Researcher: The target is RNA polymerase subunit sigma: MGPIFNRYKKKKQIEKSKNLLSELIQEEYEKMFRVTMNYVHNKEEALDVMQDSFHKALAAIEQGKEIERFSAWFYRILIRTAIDAWRKQKRNQSETLEEETIQLAHTMDDSLTDLHGIIEGIDSPEKEILILHFFEGFRLKEIAEILDLNENTVKTKMYRTLNQLRKILQ

The starting minibinder is: MDDWEKYADDPNTPPMKEFRRAINRYFDLLDEDPEGARAAAREVARIYEEYKNGPLGLPFIVIYLLFPEQARRRIAARR

Modeller: Every structure and outcome here is a computed prediction, with nothing measured in a lab.

Researcher: Which way does binding move when the binder takes Y to M at position 7, P to H at 11, Y to E at 48 and F to V at 67?

Modeller: Sharply downward, in the prediction. Binder P11 originally rests against target H133 and G137, and binder Y48 hydrogen-bonds to target D109, which a glutamate might repel. The mutant cannot be placed reliably, so the cause is uncertain.

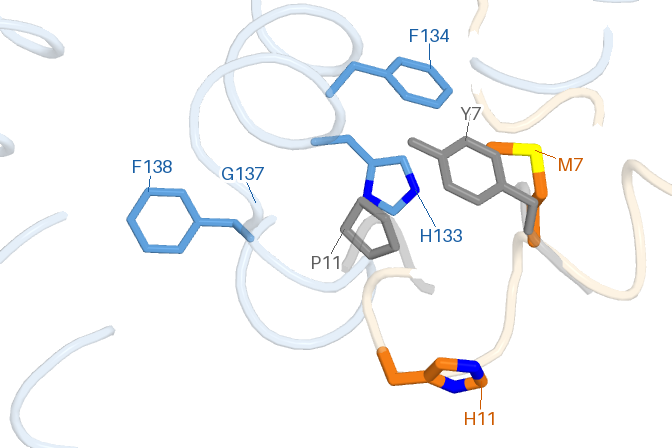
P to H at 11 and Y to M at 7, overlaid on the earlier pose, with old side chains gray, new ones orange and target H133, F134, G137 and F138 blue. Only one of the repeated predictions is pictured each time, with dashes for its possible hydrogen bonds; some don't hold up in repeat predictions, and the text doesn't count them.

Researcher: Are L to F at position 66 and A to V at 77 favourable or unfavourable?

Modeller: Unfavourable for predicted binding. Binder L66 contacts target I119 and F135, and binder A77 meets target F33 and M37. Both changes add bulk, but no dependable pose shows whether either crowds the target.

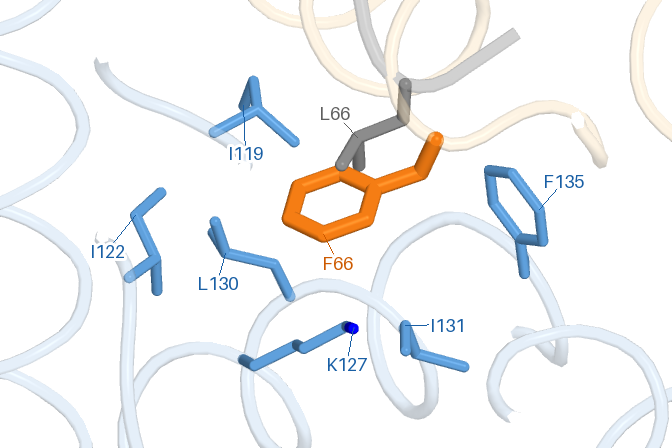
L to F at 66, near target I119, L130, I131 and F135.

Researcher: Does affinity rise or fall with W to F at position 4, N to R at 24, P to F at 59 and L to M at 66?

Modeller: Predicted affinity rises, making this mutant the incumbent, the design to build on. In a shifted pose, binder F59 keeps target F134 and adds L162, while flexible M66 reaches target L130 and I131. Binder R24 hydrogen-bonds to the target's F135 backbone, and F4 loses target Y159. Better hydrophobic packing may explain the gain, though no change is isolated.

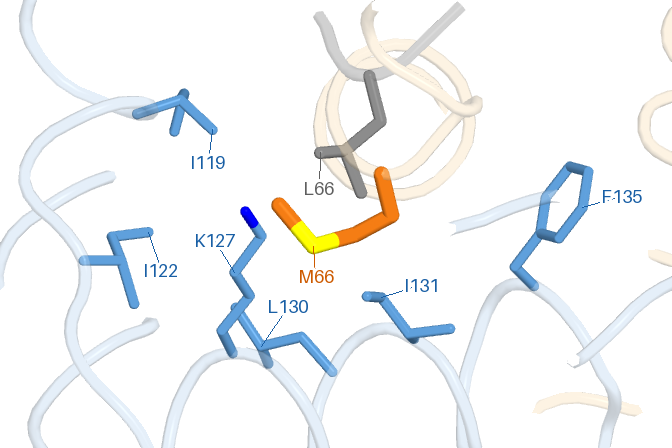
L to M at 66, near target I119, L130 and I131.

Researcher: True or false: I to F at position 63 with I to L at 75 boosts affinity.

Modeller: False; computed affinity drops steeply, leaving the pose unresolved. Binder I63 lies against target F134, where a rigid ring may fit poorly. Binder I75 has no consistent contact in this incumbent.

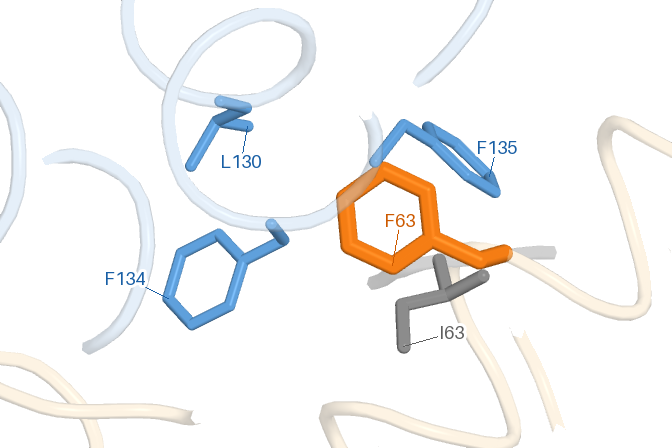
I to F at 63, beside target L130, F134 and F135.

Researcher: Are Y to F at position 64 and P to F at 68 worth making?

Modeller: Probably, yes. A gain is predicted, and this becomes the incumbent. The pose moves, and binder F64 sits against target M108 and L112, without tyrosine's hydrogen bond to target H116. Where binder P68 only grazes target N38, F68 covers target T101, L104, A105 and H116, plausibly burying more nonpolar surface.

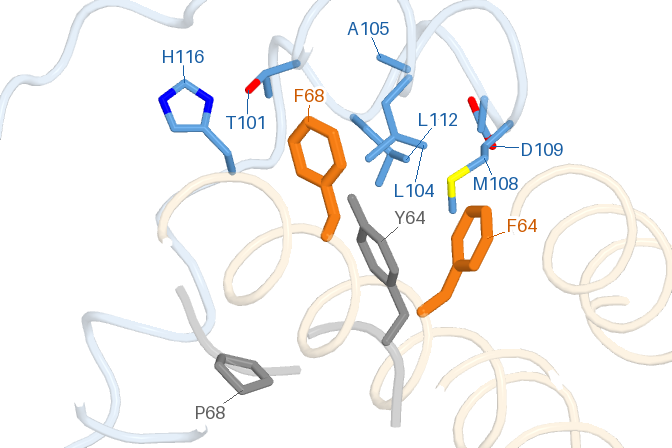
P to F at 68 and Y to F at 64, with the old binder overlaid on the new pose, near target L104, M108 and H116.

Researcher: Where does binding go with N to H at position 12 and A to V at 45?

Modeller: Downward, as modelled. Binder loop residue 12 keeps its hydrogen bond to the target's G137 backbone, and residue 45 still only brushes target T107. These contacts don't explain the loss.

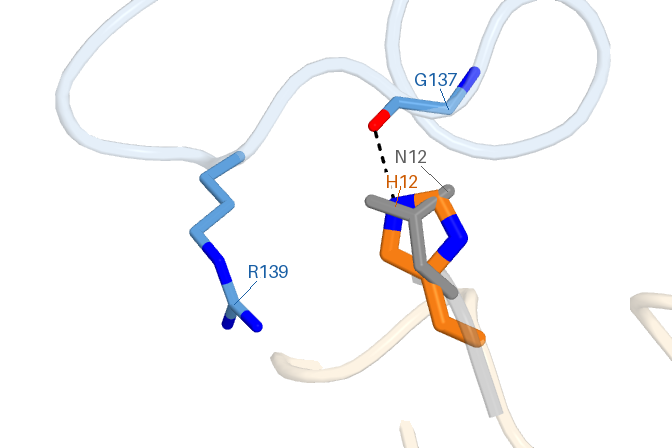
N to H at 12, beside target G137 and R139.

Researcher: Is I to M at position 63 with R to Q at 74 favourable or unfavourable?

Modeller: Neither; the prediction looks neutral, so the incumbent stays. Binder M63 meets target F134 and F135 as isoleucine does, and Q74 retains target M37, suggesting that both can supply similar packing.

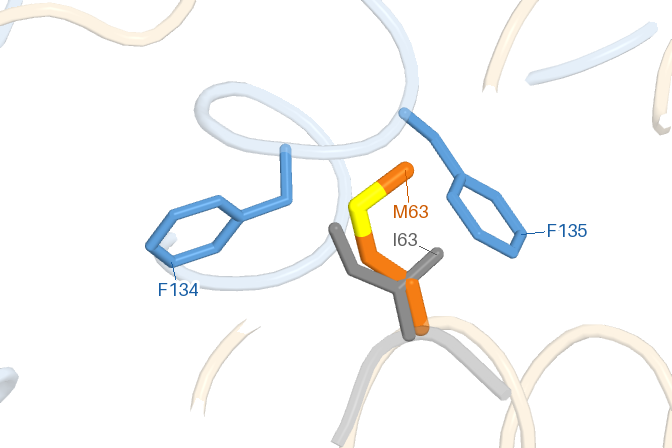
I to M at 63, beside target F134 and F135.

Researcher: Is affinity gained or lost with A to G at position 8, R to P at 24, F to W at 59 and L to A at 65?

Modeller: A large loss is predicted, with no trustworthy pose. Binder L65 nestles among target L112, L115 and I119, which alanine would struggle to reach. Glycine and proline may also destabilise the binder's first two helices.

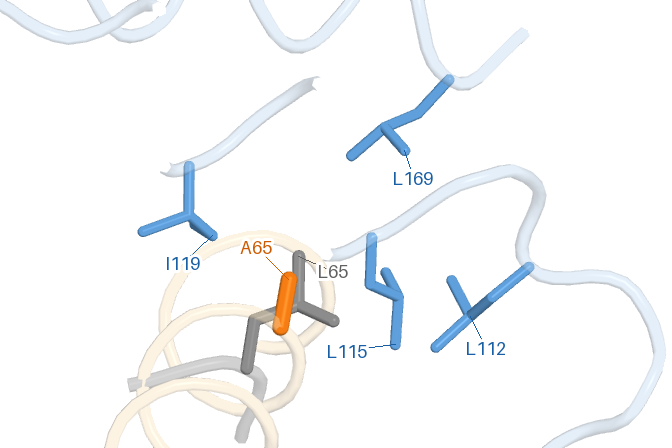
L to A at 65, near target L112, L115, I119 and L169.

Researcher: True or false: affinity improves with F to S at position 4, Y to K at 48, M to F at 66 and R to N at 72.

Modeller: False; predicted affinity stays about level, and the incumbent remains. Binder S4 loses target Y159 and L162, while K48 gains a salt bridge to target D109. Binder N72 trades a bridge to target E120 for hydrogen bonds to target T96, E98 and T101. These effects may cancel. Binder F66 keeps methionine's partners, so a ring seems tolerable here.

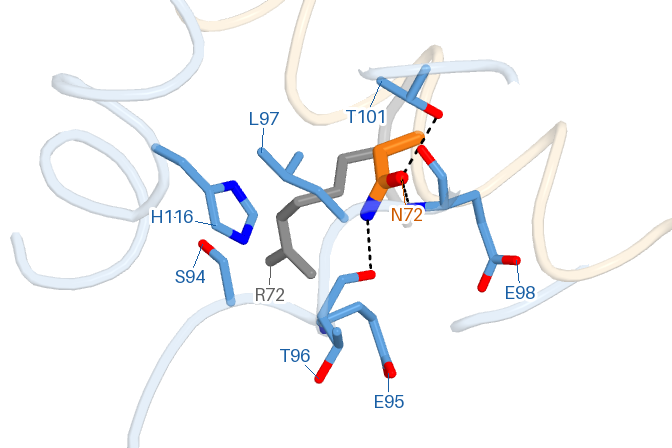
R to N at 72, near target T96, L97, E98 and T101.

Researcher: Is it worth making E to D at position 5, Y to F at 26, E to D at 69 and I to L at 75?

Modeller: Probably not; binding is expected to fall heavily. Binder E69 contacts target H116 and hydrogen-bonds to the G117 backbone. The shorter aspartate loses both yet stays near the target's negative E120, so reach may matter. Binder L75 also loses target E98 and E100.

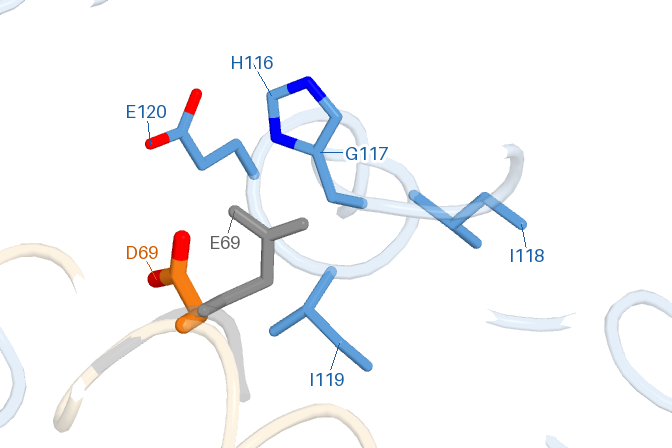
E to D at 69, beside target H116, G117 and E120.

Researcher: Which direction does binding take with R to Y at position 42 and F to L at 68?

Modeller: Downward, by prediction. Binder residue 42 has no stable target contact either way, whereas L68 loses the ring's contacts with target T101, L104, A105 and H116. Leucine is probably too small to span that patch.

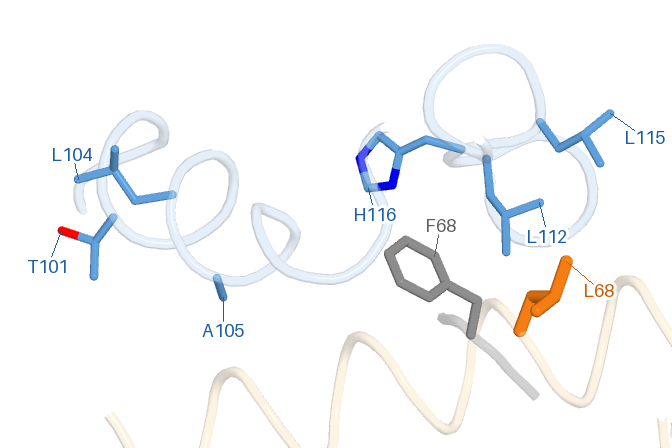
F to L at 68, near target T101, L104, A105 and H116.

Researcher: Favourable or unfavourable: V to Y at position 62 with R to Y at 72?

Modeller: Strongly unfavourable in the prediction, and the pose is uncertain. Binder V62 lightly touches target I119, L130, L162 and L165, where tyrosine may lack room. Binder Y72 also cannot form arginine's salt bridge to target E120.

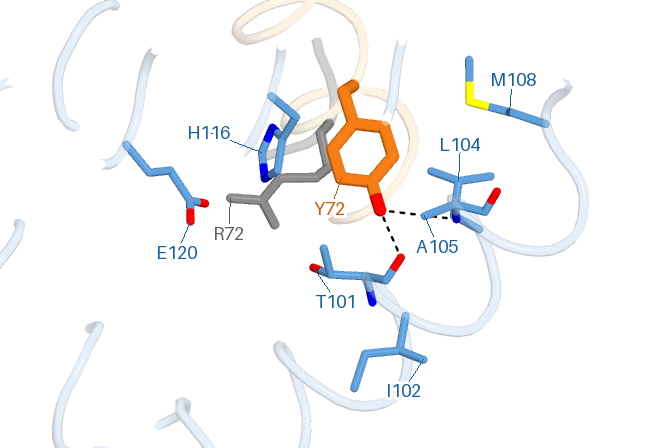
R to Y at 72, near target T101, H116 and E120.

Researcher: Does the mutant with R to E at position 38 and I to K at 61 gain or lose affinity?

Modeller: It gains a great deal of predicted affinity and becomes the incumbent. Binder I61 only skims target L169, while K61 lies against both L112 and L169, presumably using its long hydrocarbon stem. Elsewhere, binder K52 gains a salt bridge to target D110. Binder residue 38 has no lasting contact before or after, but could contribute indirectly.

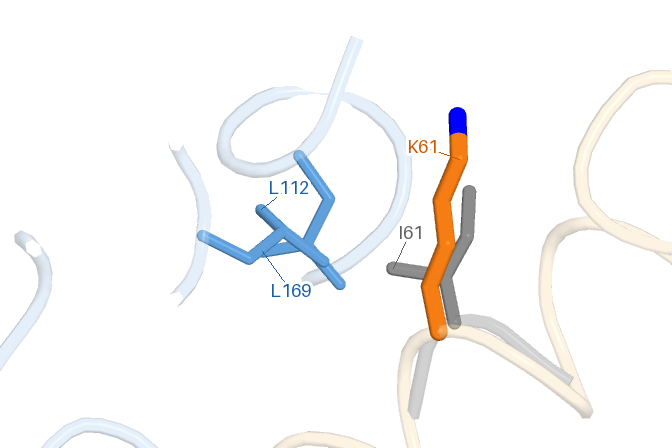
I to K at 61, beside target L112 and L169.

Researcher: True or false: D to S at position 31 with F to V at 59 strengthens binding.

Modeller: False; modelled affinity goes down. Binder S31 loses aspartate's salt bridge to target K43. Binder V59 still meets target F134, but offers less surface than a ring. Either could be responsible.

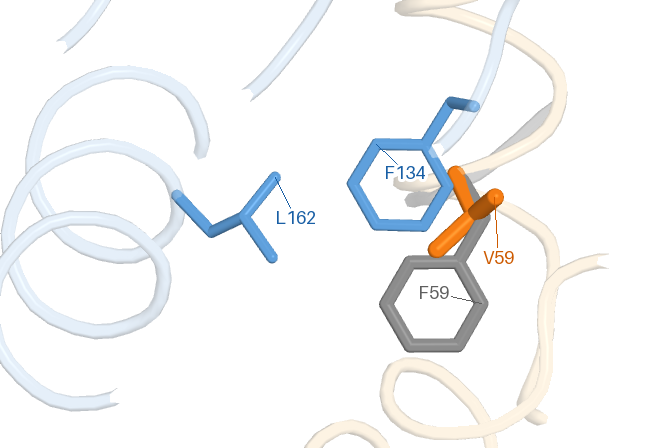
F to V at 59, near target F134 and L162.

Researcher: Are D to Q at position 10, L to Q at 58, I to Y at 63 and Q to L at 70 worthwhile?

Modeller: Probably not; a steep fall is predicted. Binder Q58 keeps target R166 but loses L162, a hydrophobic partner likely better suited to leucine. Binder Y63 adds a hydrogen bond to the target's F134 backbone, though its bulk may be costly, and L70 moves from target M37 to N38 and F135.

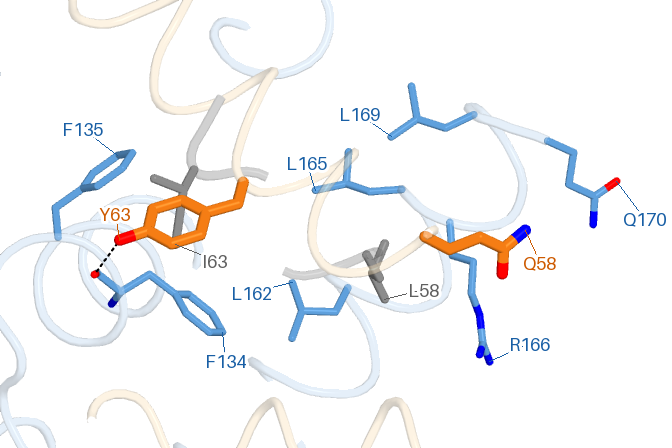
L to Q at 58 and I to Y at 63, near target F134, F135, L162 and R166.

Researcher: How does binding move with E to V at position 5, P to Y at 11, K to V at 61 and R to H at 78?

Modeller: Far downward, as computed, without a reliable pose. In the incumbent, binder E5 meets target Y159, P11 fits against target H133 and G137, and R78 pairs with target E100. The changes may disrupt these contacts, and binder V61 lacks lysine's reach.

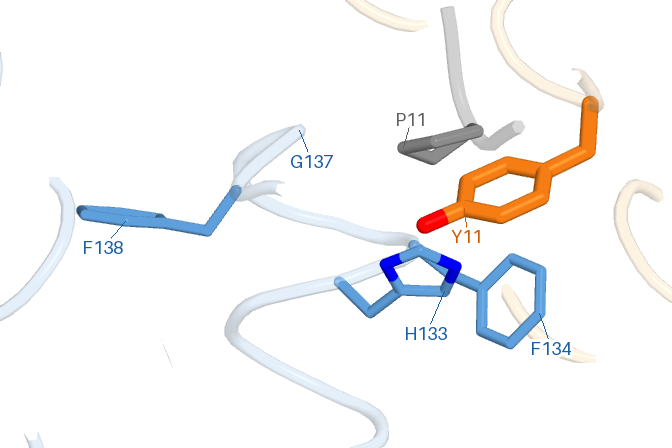
P to Y at 11, overlaid on the earlier pose, near target H133 and G137.

Researcher: Which design is best overall?

Modeller: The incumbent carrying F4, R24, E38, F59, K61, F64, M66 and F68, predicted to bind far better than the start: MDDFEKYADDPNTPPMKEFRRAIRRYFDLLDEDPEGAEAAAREVARIYEEYKNGPLGLFFKVIFLMFFEQARRRIAARR

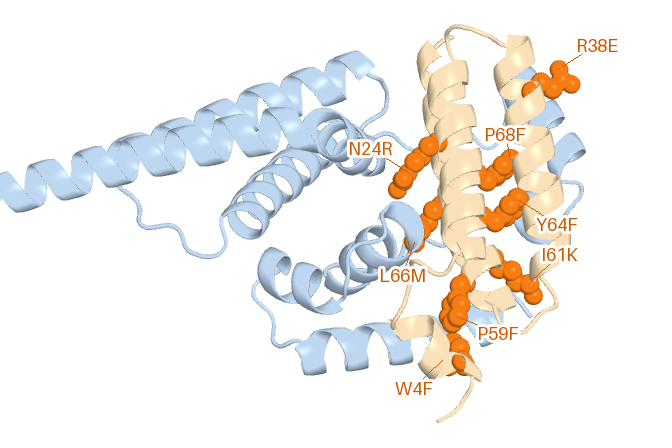
The final complex, with the target pale blue, the binder pale orange and side chains that differ from the start as orange spheres.

Researcher: What does this target want from a binder?

Modeller: The predictions favour broad hydrophobic contact from the binder's fourth helix, though grouped changes leave individual roles inferred. That means phenylalanines at 59, 64 and 68 against target F134, M108 and L104 respectively, leucines at 58 and 65 against target L162 and I119, and long, flexible chains at 61 and 66 for target L169 and L130.

Around that core, they favour keeping polar links: binder E69 to the target backbone from G117 to E120, and binder D31, K52 and R78 to target K43, D110 and E100. They argue against shrinking binder residues 59, 61, 65, 68 or 69, putting aromatic rings at 11, 62 or 63, or adding glycine or proline within helices.